# Mutations at a nanobody interface with ClpS

The site considered here on the Bacteroidota ATP-dependent Clp protease adaptor protein ClpS posed a mixed chemical problem. Its helices presented aromatic and aliphatic side chains among charged ones, beside a loop rich in acids and amides. A binder had to cover the nonpolar surface while compensating the polar groups it removed from water.

Target sequence: MNTPHIHIYAAVKPEEEHDVDVLTDVQQPWSLIVWNDEVNTFDWVIETLVDVCGHSEEQAEQCALMIHFKGKYAVKNGDYDTLKPMCDAITERGIGATVETVADK

Starting nanobody sequence: EVQLVESGGGLVKPGGSLRLSCAASGFSLSSKINAWFRQAPGKEREFVSAISTSGVTDYADSVKGRFTISRDNAKNSLYLQMNSLRAEDTAVYYCAATDRDKFPSEMDYWGQGTLVTVSS

Folding the sequences together gives this model.
């Protein structure tokens, strides 16, 4: 009996231990979302994606087009610890970015 | 004088094809990012496709696989090949262009539009 909270919290809460959790993407990929603004040029966004995310020039251009024309774009998917430093580096360059749990188109 | 002039719109049956053209004068299309937009009655103008100065292309999800953007630099013309047309593609289609080193607000140059109607 001690707070078998190990059994209750750590072992699983019923809503977390459902086979739904096993079948669903509890580890849903994180997405690095870059947001359009009225301050940053296409060239600056392209350069940033090449330098920070390691995109090829072609990939960065495609991302920049989508960011501009759709208002935002998921430029990279991955785990949080990989994406968060990239997000921080992008925002330090004056470009809006977030790390989100849902892939964006 | 800077101009973009669209042509090639018309009436077409569902499943059909059309090719839109956009002739540019007063500047070189290859020096700018080029795009097609469309506006259906009662809706906001929406992005269709773009091509960069280096030739990289992008498409809205709704047209991917059916539409193809291309540019002929010698004729200073932009094209949109539209295949497998659907009623939902009915709209006025606009050609647009903007510089890479400017703010990415709205496009700097717009054509007057060409009407595409997809109907039985």
């Amino acid at each position: 009996m001690n707070t078998p909270h190990i059994h209750i919290y750590a072992a699983v809460k019923p809503e977390e231990e459902h086979d739904v959790d096993v079948l669903t993407d509890v580890q849903q990929p994180w997405s690095l979302i870059v947001w359009n603004d009225e301050v940053n040029t296409f060239d600056w966004v392209i350069e940033t994606l090449v330098d920070v995310c390691g995109h090829s020039e072609e990939q960065a251009e495609q991302c920049a087009l989508m960011i501009h024309f759709k208002g935002k774009y998921a430029v990279k998917n991955g785990d949080y610890d990989t994406l968060k430093p990239m997000c921080d580096a992008i925002t330090e360059r004056g470009i809006g970015a977030t790390v989100e749990t849902v892939a964006d188109k | 004088e800077v101009q973009l002039v669209e042509s090639g719109g018309g009436l077409v049956k569902p499943g059909g094809s059309l090719r839109l053209s956009c002739a540019a004068s007063g500047f070189s299309l290859s020096s700018k990012i080029n795009a097609w937009f469309r506006q259906a009655p009662g809706k906001e103008r929406e992005f269709v496709s773009a091509i960069s100065t280096s030739g990289v292309t992008d498409y809205a999800d709704s047209v991917k696989g059916r539409f193809t953007i291309s540019r002929d630099n010698a004729k200073n013309s932009l094209y949109l090949q539209m295949n497998s047309l659907r009623a939902e593609d009915t709209a006025v289609y606009y050609c647009a262009a903007t510089d890479r080193d400017k703010f990415p607000s709205e496009m700097d140059y717009w054509g007057q539009g060409t009407l595409v109607t997809v109907s039985s």

All structures and binding outcomes were computational predictions, and none was measured. Residues were numbered sequentially along each chain, without an antibody numbering scheme. Every mutation was in the binder, and each design was built from and compared with the current lead, initially the starting nanobody.

## D58->Y, R100->K and S105->N

With D58->Y in CDR2 and R100->K and S105->N in CDR3, the modelled interface deteriorated sharply. D58 had rested on target M66, R100 had formed salt bridges with target D43 and E61, and S105 had grazed target E38. The variant could not be placed reliably, so the cause remained unresolved.

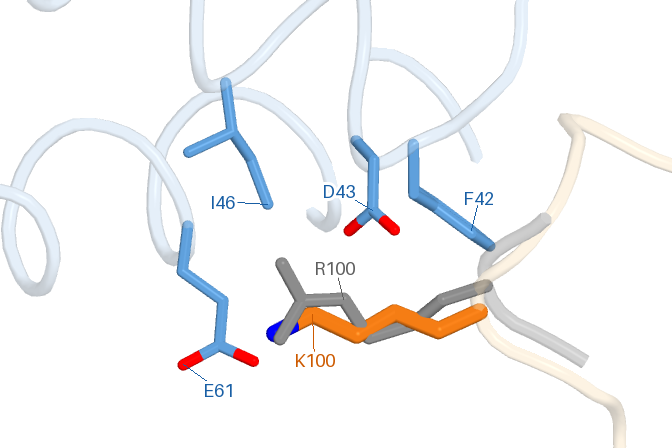
R100->K near target F42, D43, I46 and E61, with the old side chain gray, the new one orange and target residues blue. Throughout, dashed lines are the polar contacts of just the one model drawn; only those that persist from model to model count as bonds in the text.

## I33->V and S105->G

The modelled interface deteriorated when I33->V in CDR1 accompanied S105->G. I33 had packed against target F42 and F69, whereas S105 made little contact. The shorter valine may have covered those rings less well, but no dependable pose was available to check this.

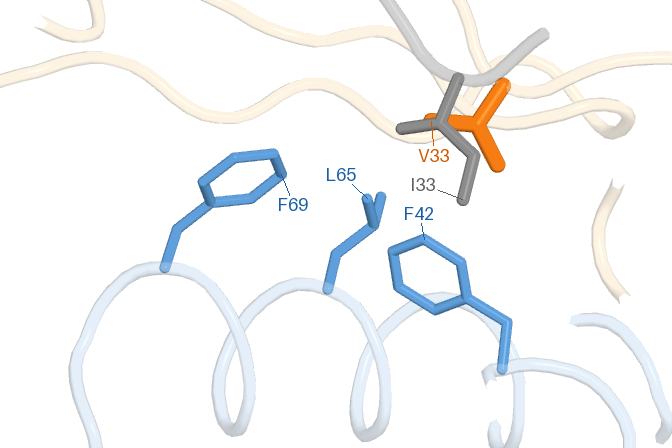
I33->V beside target F42, L65 and F69.

## A50->L and D58->H

The CDR2 mutations A50->L and D58->H left the modelled interface about as good as before and were not kept. Leucine retained alanine's contacts with target L65 and F69, while residue 58 moved from target M66 to F69. The pose shifted, giving binder R100 a salt bridge to target E57 but separating binder I33, A35 and F37 from target F69. Gains and losses apparently cancelled.

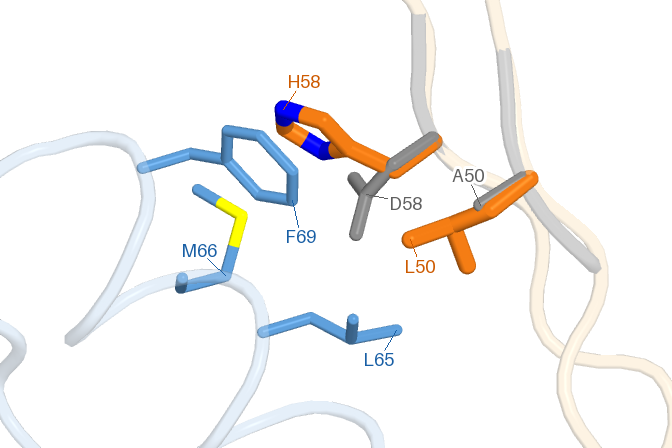
D58->H and A50->L near target L65, M66 and F69, with the old binder laid onto the new pose.

## S52->L and S54->K

After S52->L and S54->K in CDR2, the modelled interface deteriorated greatly. Both serines had hydrogen-bonded to target E61. Small hydroxyl side chains suit a nearby carboxylate, whereas leucine cannot donate such a bond and lysine may have been too long. Without a credible pose, this explanation remained tentative.

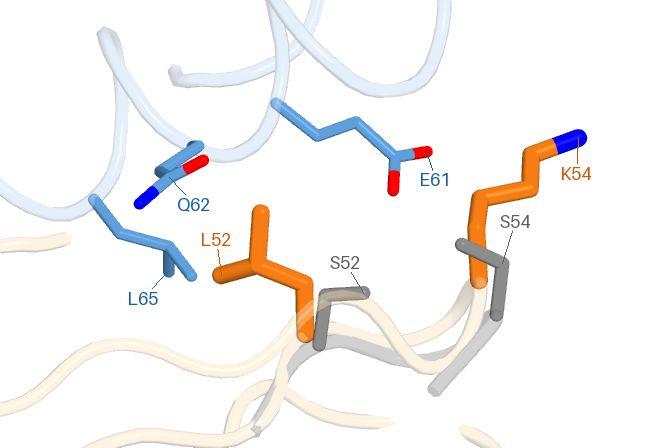
S52->L and S54->K near target E61, Q62 and L65, with the variant laid onto the earlier pose.

## R100->I, P104->Y and M107->Y

Combining R100->I, P104->Y and M107->Y in CDR3 made the modelled interface deteriorate. P104 had lightly touched target E38 and H68, and M107 had lain against target F69. Isoleucine could not reproduce arginine's salt bridges, and the tyrosines may have crowded the site, but the variant's placement was too uncertain to tell what mattered.

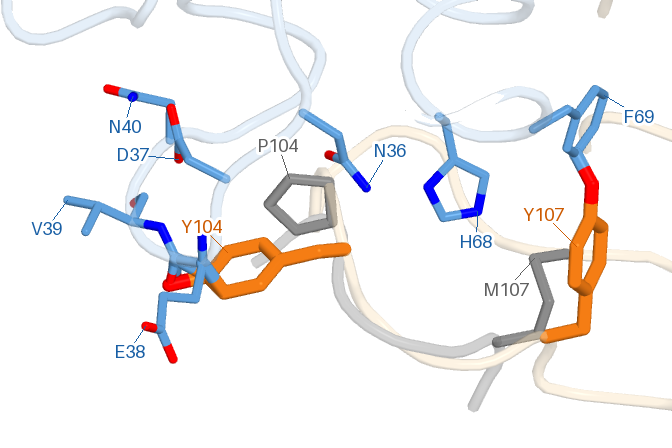
P104->Y and M107->Y beside target N36 to N40, H68 and F69.

## I33->S, D58->L and D99->Y

The modelled interface deteriorated severely with I33->S, D58->L and the CDR3 mutation D99->Y. Previously, I33 had covered target F42 and F69, D58 had met target M66, and D99 had brushed target F42. No reliable pose emerged. Poorer coverage of the rings by serine would fit the earlier valine result, although neither design isolated position 33.

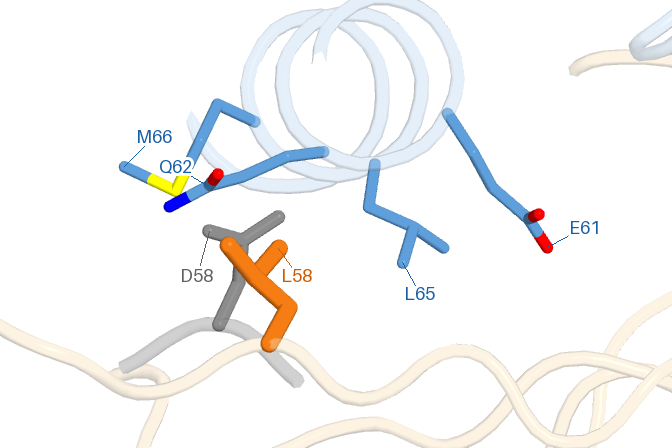
D58->L near target E61, Q62, L65 and M66.

## R100->S and K102->R

With R100->S and K102->R in CDR3, the modelled interface held steady, and the current lead stayed in place. Serine surrendered the salt bridges and the backbone hydrogen bonds to target F42 and D43, while residue 102 remained marginal to target T41 and F42. R100 therefore seemed dispensable, perhaps because salt bridges near solvent often yield little net energy.

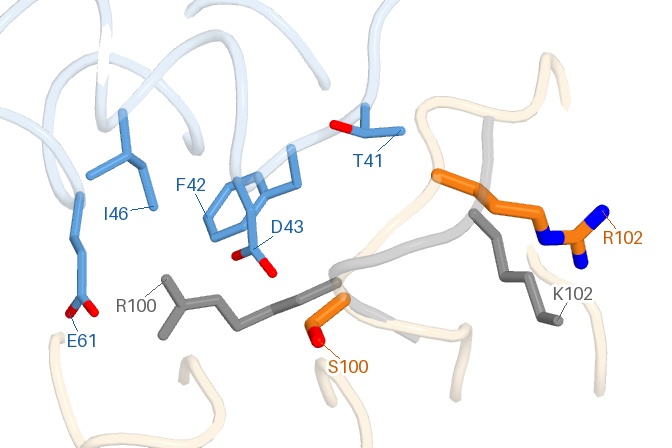
R100->S and K102->R near target T41, F42, D43, I46 and E61.

## R100->H and P104->N

R100->H with P104->N brought no appreciable change in the quality of the modelled interface, and neither was retained. Histidine kept only the packing against target F42. N104 settled against target E38 and made a backbone hydrogen bond to target H68, while binder F103 reached target V45, A64 and I67. These gains may have offset the lost arginine contacts.

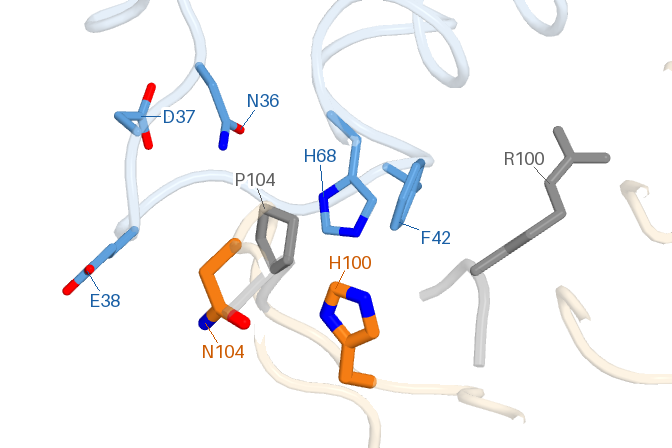
R100->H and P104->N near target N36, D37, E38, F42 and H68, with the old binder laid onto the new pose.

## F103->I, P104->D and E106->K

The modelled interface improved with F103->I, P104->D and E106->K in CDR3, and this design became the current lead. F103 had lain on target E38 and V39. Isoleucine instead nestled among target N40, F42, V45, A64, I67 and H68, pairing its backbone with those of target D37 and N40. D104 packed against target E38, and both it and K106 made backbone hydrogen bonds to target H68, whereas E106 had lacked a steady partner.

Backbone bonding to target F42 also passed from binder R100 to D101. The smaller, branched isoleucine plausibly let the loop seat more closely, but the mutations shared the credit.

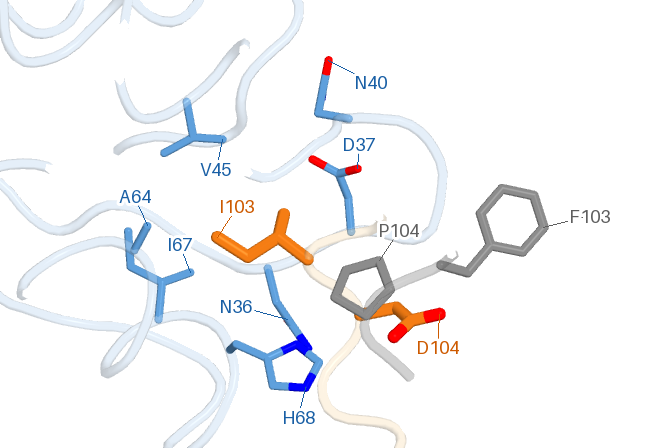
F103->I and P104->D near target N36, D37, N40, V45, A64, I67 and H68, with the old binder laid onto the new pose.

## T57->H and M107->H

Under T57->H in CDR2 and M107->H in CDR3, the modelled interface deteriorated. Residue 57 kept its backbone hydrogen bond to target Q62, but H107 lost methionine's contact with target F69, and binder D101 no longer bonded to target F42. A flexible, nonpolar side chain probably suited the ring of target F69 better than imidazole did.

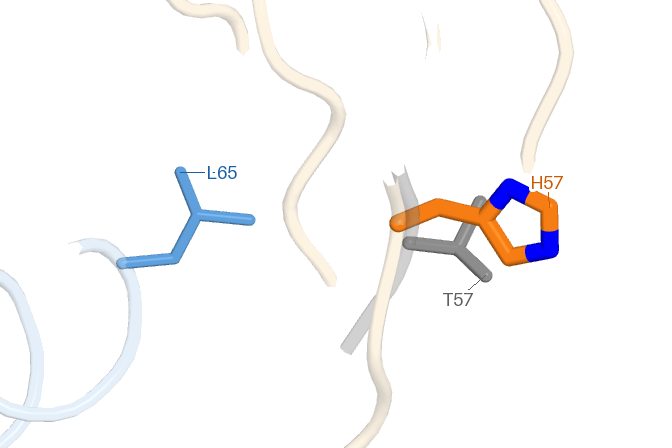
T57->H beside target L65.

## D58->S

D58->S alone improved the modelled interface and was carried forward. Aspartate had pressed against target Q62, L65 and M66, and serine kept the nonpolar partners. Elsewhere, binder K102 gained a hydrogen bond to the backbone of target V39, while binder I103 lost contact with target F42. A small, neutral residue was probably easier to bury beside the helix than a carboxylate.

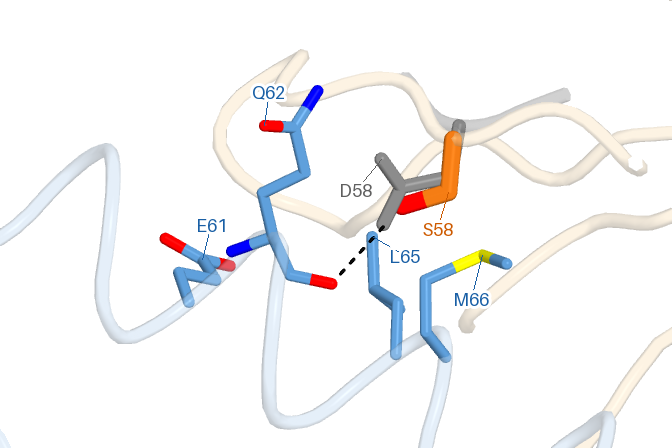
D58->S near target E61, Q62, L65 and M66.

## S52->Q, R100->M and D104->T

S52->Q, R100->M and D104->T together caused the modelled interface to deteriorate sharply. S52 had hydrogen-bonded to target E61, R100 had paired with target D43 and E61, and D104 had made backbone bonds to target D37 and H68. The variant had no trustworthy pose. Since R100 had been replaceable earlier, the changes at 52 and 104 were likelier causes.

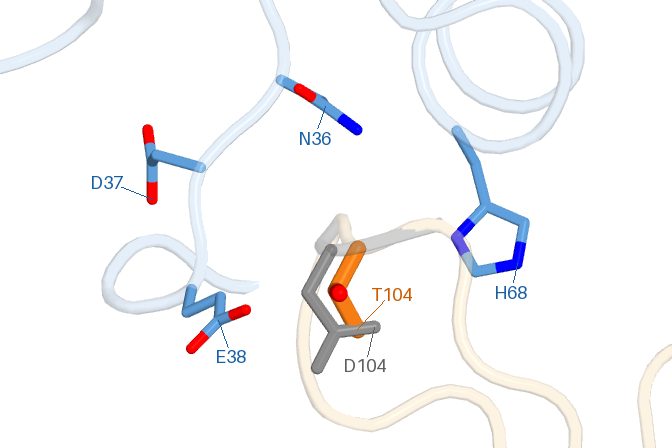
D104->T near target N36, D37, E38 and H68.

## K102->R, S105->A and K106->I

The modelled interface deteriorated on introducing K102->R, S105->A and K106->I. The hydrogen bond from residue 102 moved from the backbone of target V39 to that of E38. Alanine lost serine's bonds to target N36 and H68, and isoleucine lost lysine's backbone bond to that histidine. The nonpolar replacements may have displaced this stretch of CDR3.

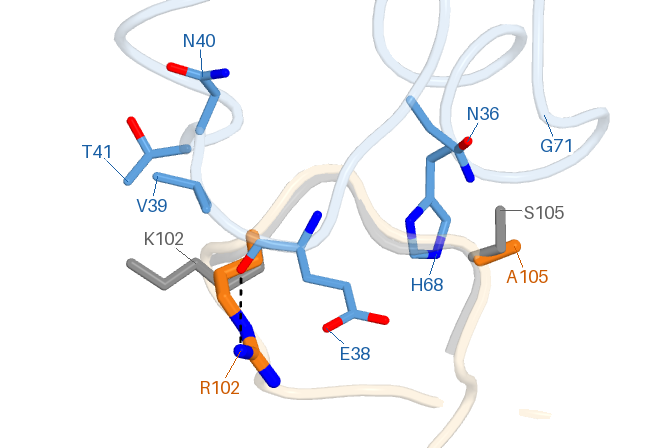
K102->R and S105->A near target N36, E38 to T41, H68 and G71.

## S54->N and S105->G

With S54->N and S105->G, the modelled interface improved, and both entered the current lead. Asparagine preserved the hydrogen bond to target E61 and added packing against it. Glycine gave up serine's side-chain bonds but kept the backbone bond to target H68, and binder I103 regained target F42. The hydroxyl at 105 thus appeared unnecessary, although the gain could not be assigned to either mutation.

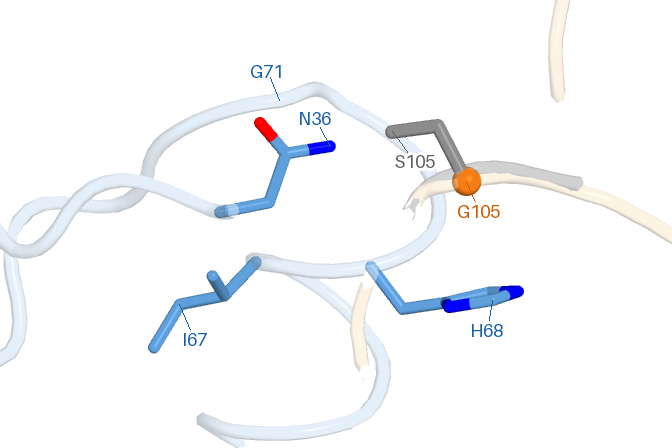
S105->G near target N36, I67, H68 and G71.

## I103->Y and D104->Y

Following I103->Y and D104->Y, the modelled interface deteriorated greatly. Y103 lay on target E38 and V39, as the original phenylalanine had, while Y104 took over much of the nonpolar patch. The backbone bonds from binder residues 101, 103, 104 and 106 disappeared. Covering the patch with an aromatic ring apparently could not compensate for them.

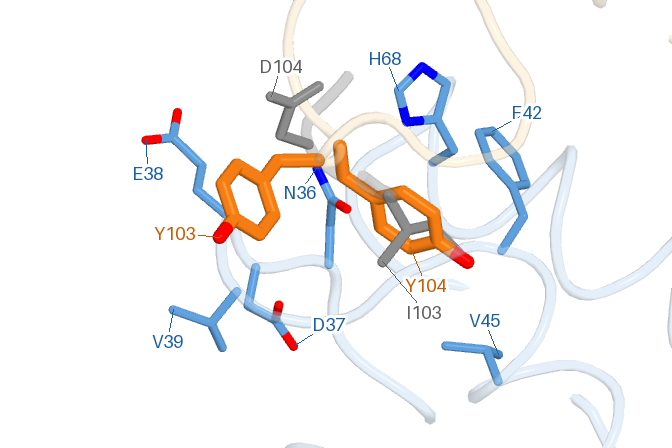
D104->Y and I103->Y near target N36 to V39, F42, V45 and H68.

## K102->R

On its own, K102->R left the modelled interface essentially level and was not adopted. Lysine had packed against target V39 and bonded to its backbone, whereas arginine only skimmed that loop and its surroundings. The contacts did not explain why this loss cost so little.

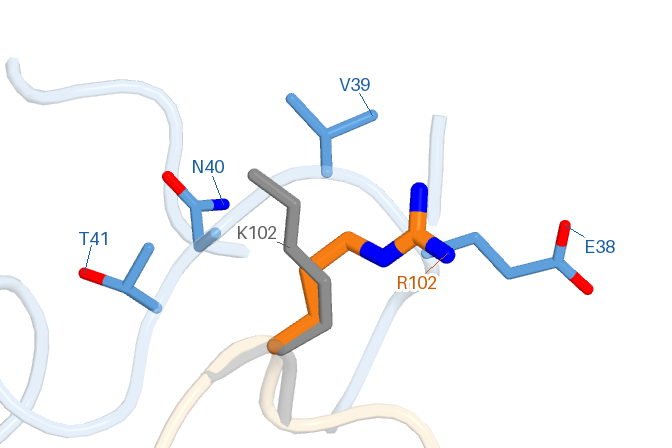
K102->R near target E38, V39, N40 and T41.

## The resulting design and the preferences of the site

The best design carried S54->N, D58->S, F103->I, P104->D, S105->G and E106->K. Its modelled interface improved greatly over the start, although the prediction was only moderately confident.

Final sequence: EVQLVESGGGLVKPGGSLRLSCAASGFSLSSKINAWFRQAPGKEREFVSAISTNGVTSYADSVKGRFTISRDNAKNSLYLQMNSLRAEDTAVYYCAATDRDKIDGKMDYWGQGTLVTVSS

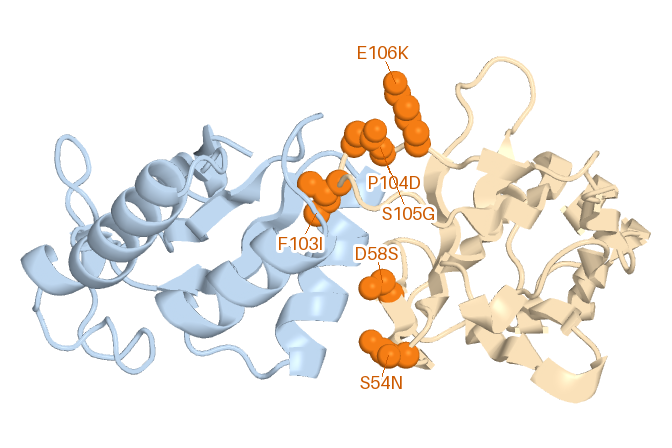
The final complex, with the target pale blue, the binder pale orange and side chains that differ from the start as orange spheres.

The predictions favored a CDR3 whose backbone bonded to target D37, N40, F42 and H68, with a branched aliphatic residue at binder position 103 against target V45, A64 and I67. Binder D104, G105 and K106 were compatible with that arrangement. Binder I33, A35, F37, F47, A50 and M107 supplied a nonpolar surround for target F69. In CDR2, the favored side chains were compact hydrogen-bond donors at 52 and 54, facing target E61, and a small neutral residue at 58, the only gain isolated by a single mutation.

Binder positions 100 and 102 tolerated some substitution. On the less direct evidence of combined mutations, the predictions argued against shrinking binder I33, placing long side chains at 52 and 54, replacing M107 with a polar ring, or adding bulky or nonpolar residues that drew the CDR3 backbone away from the target.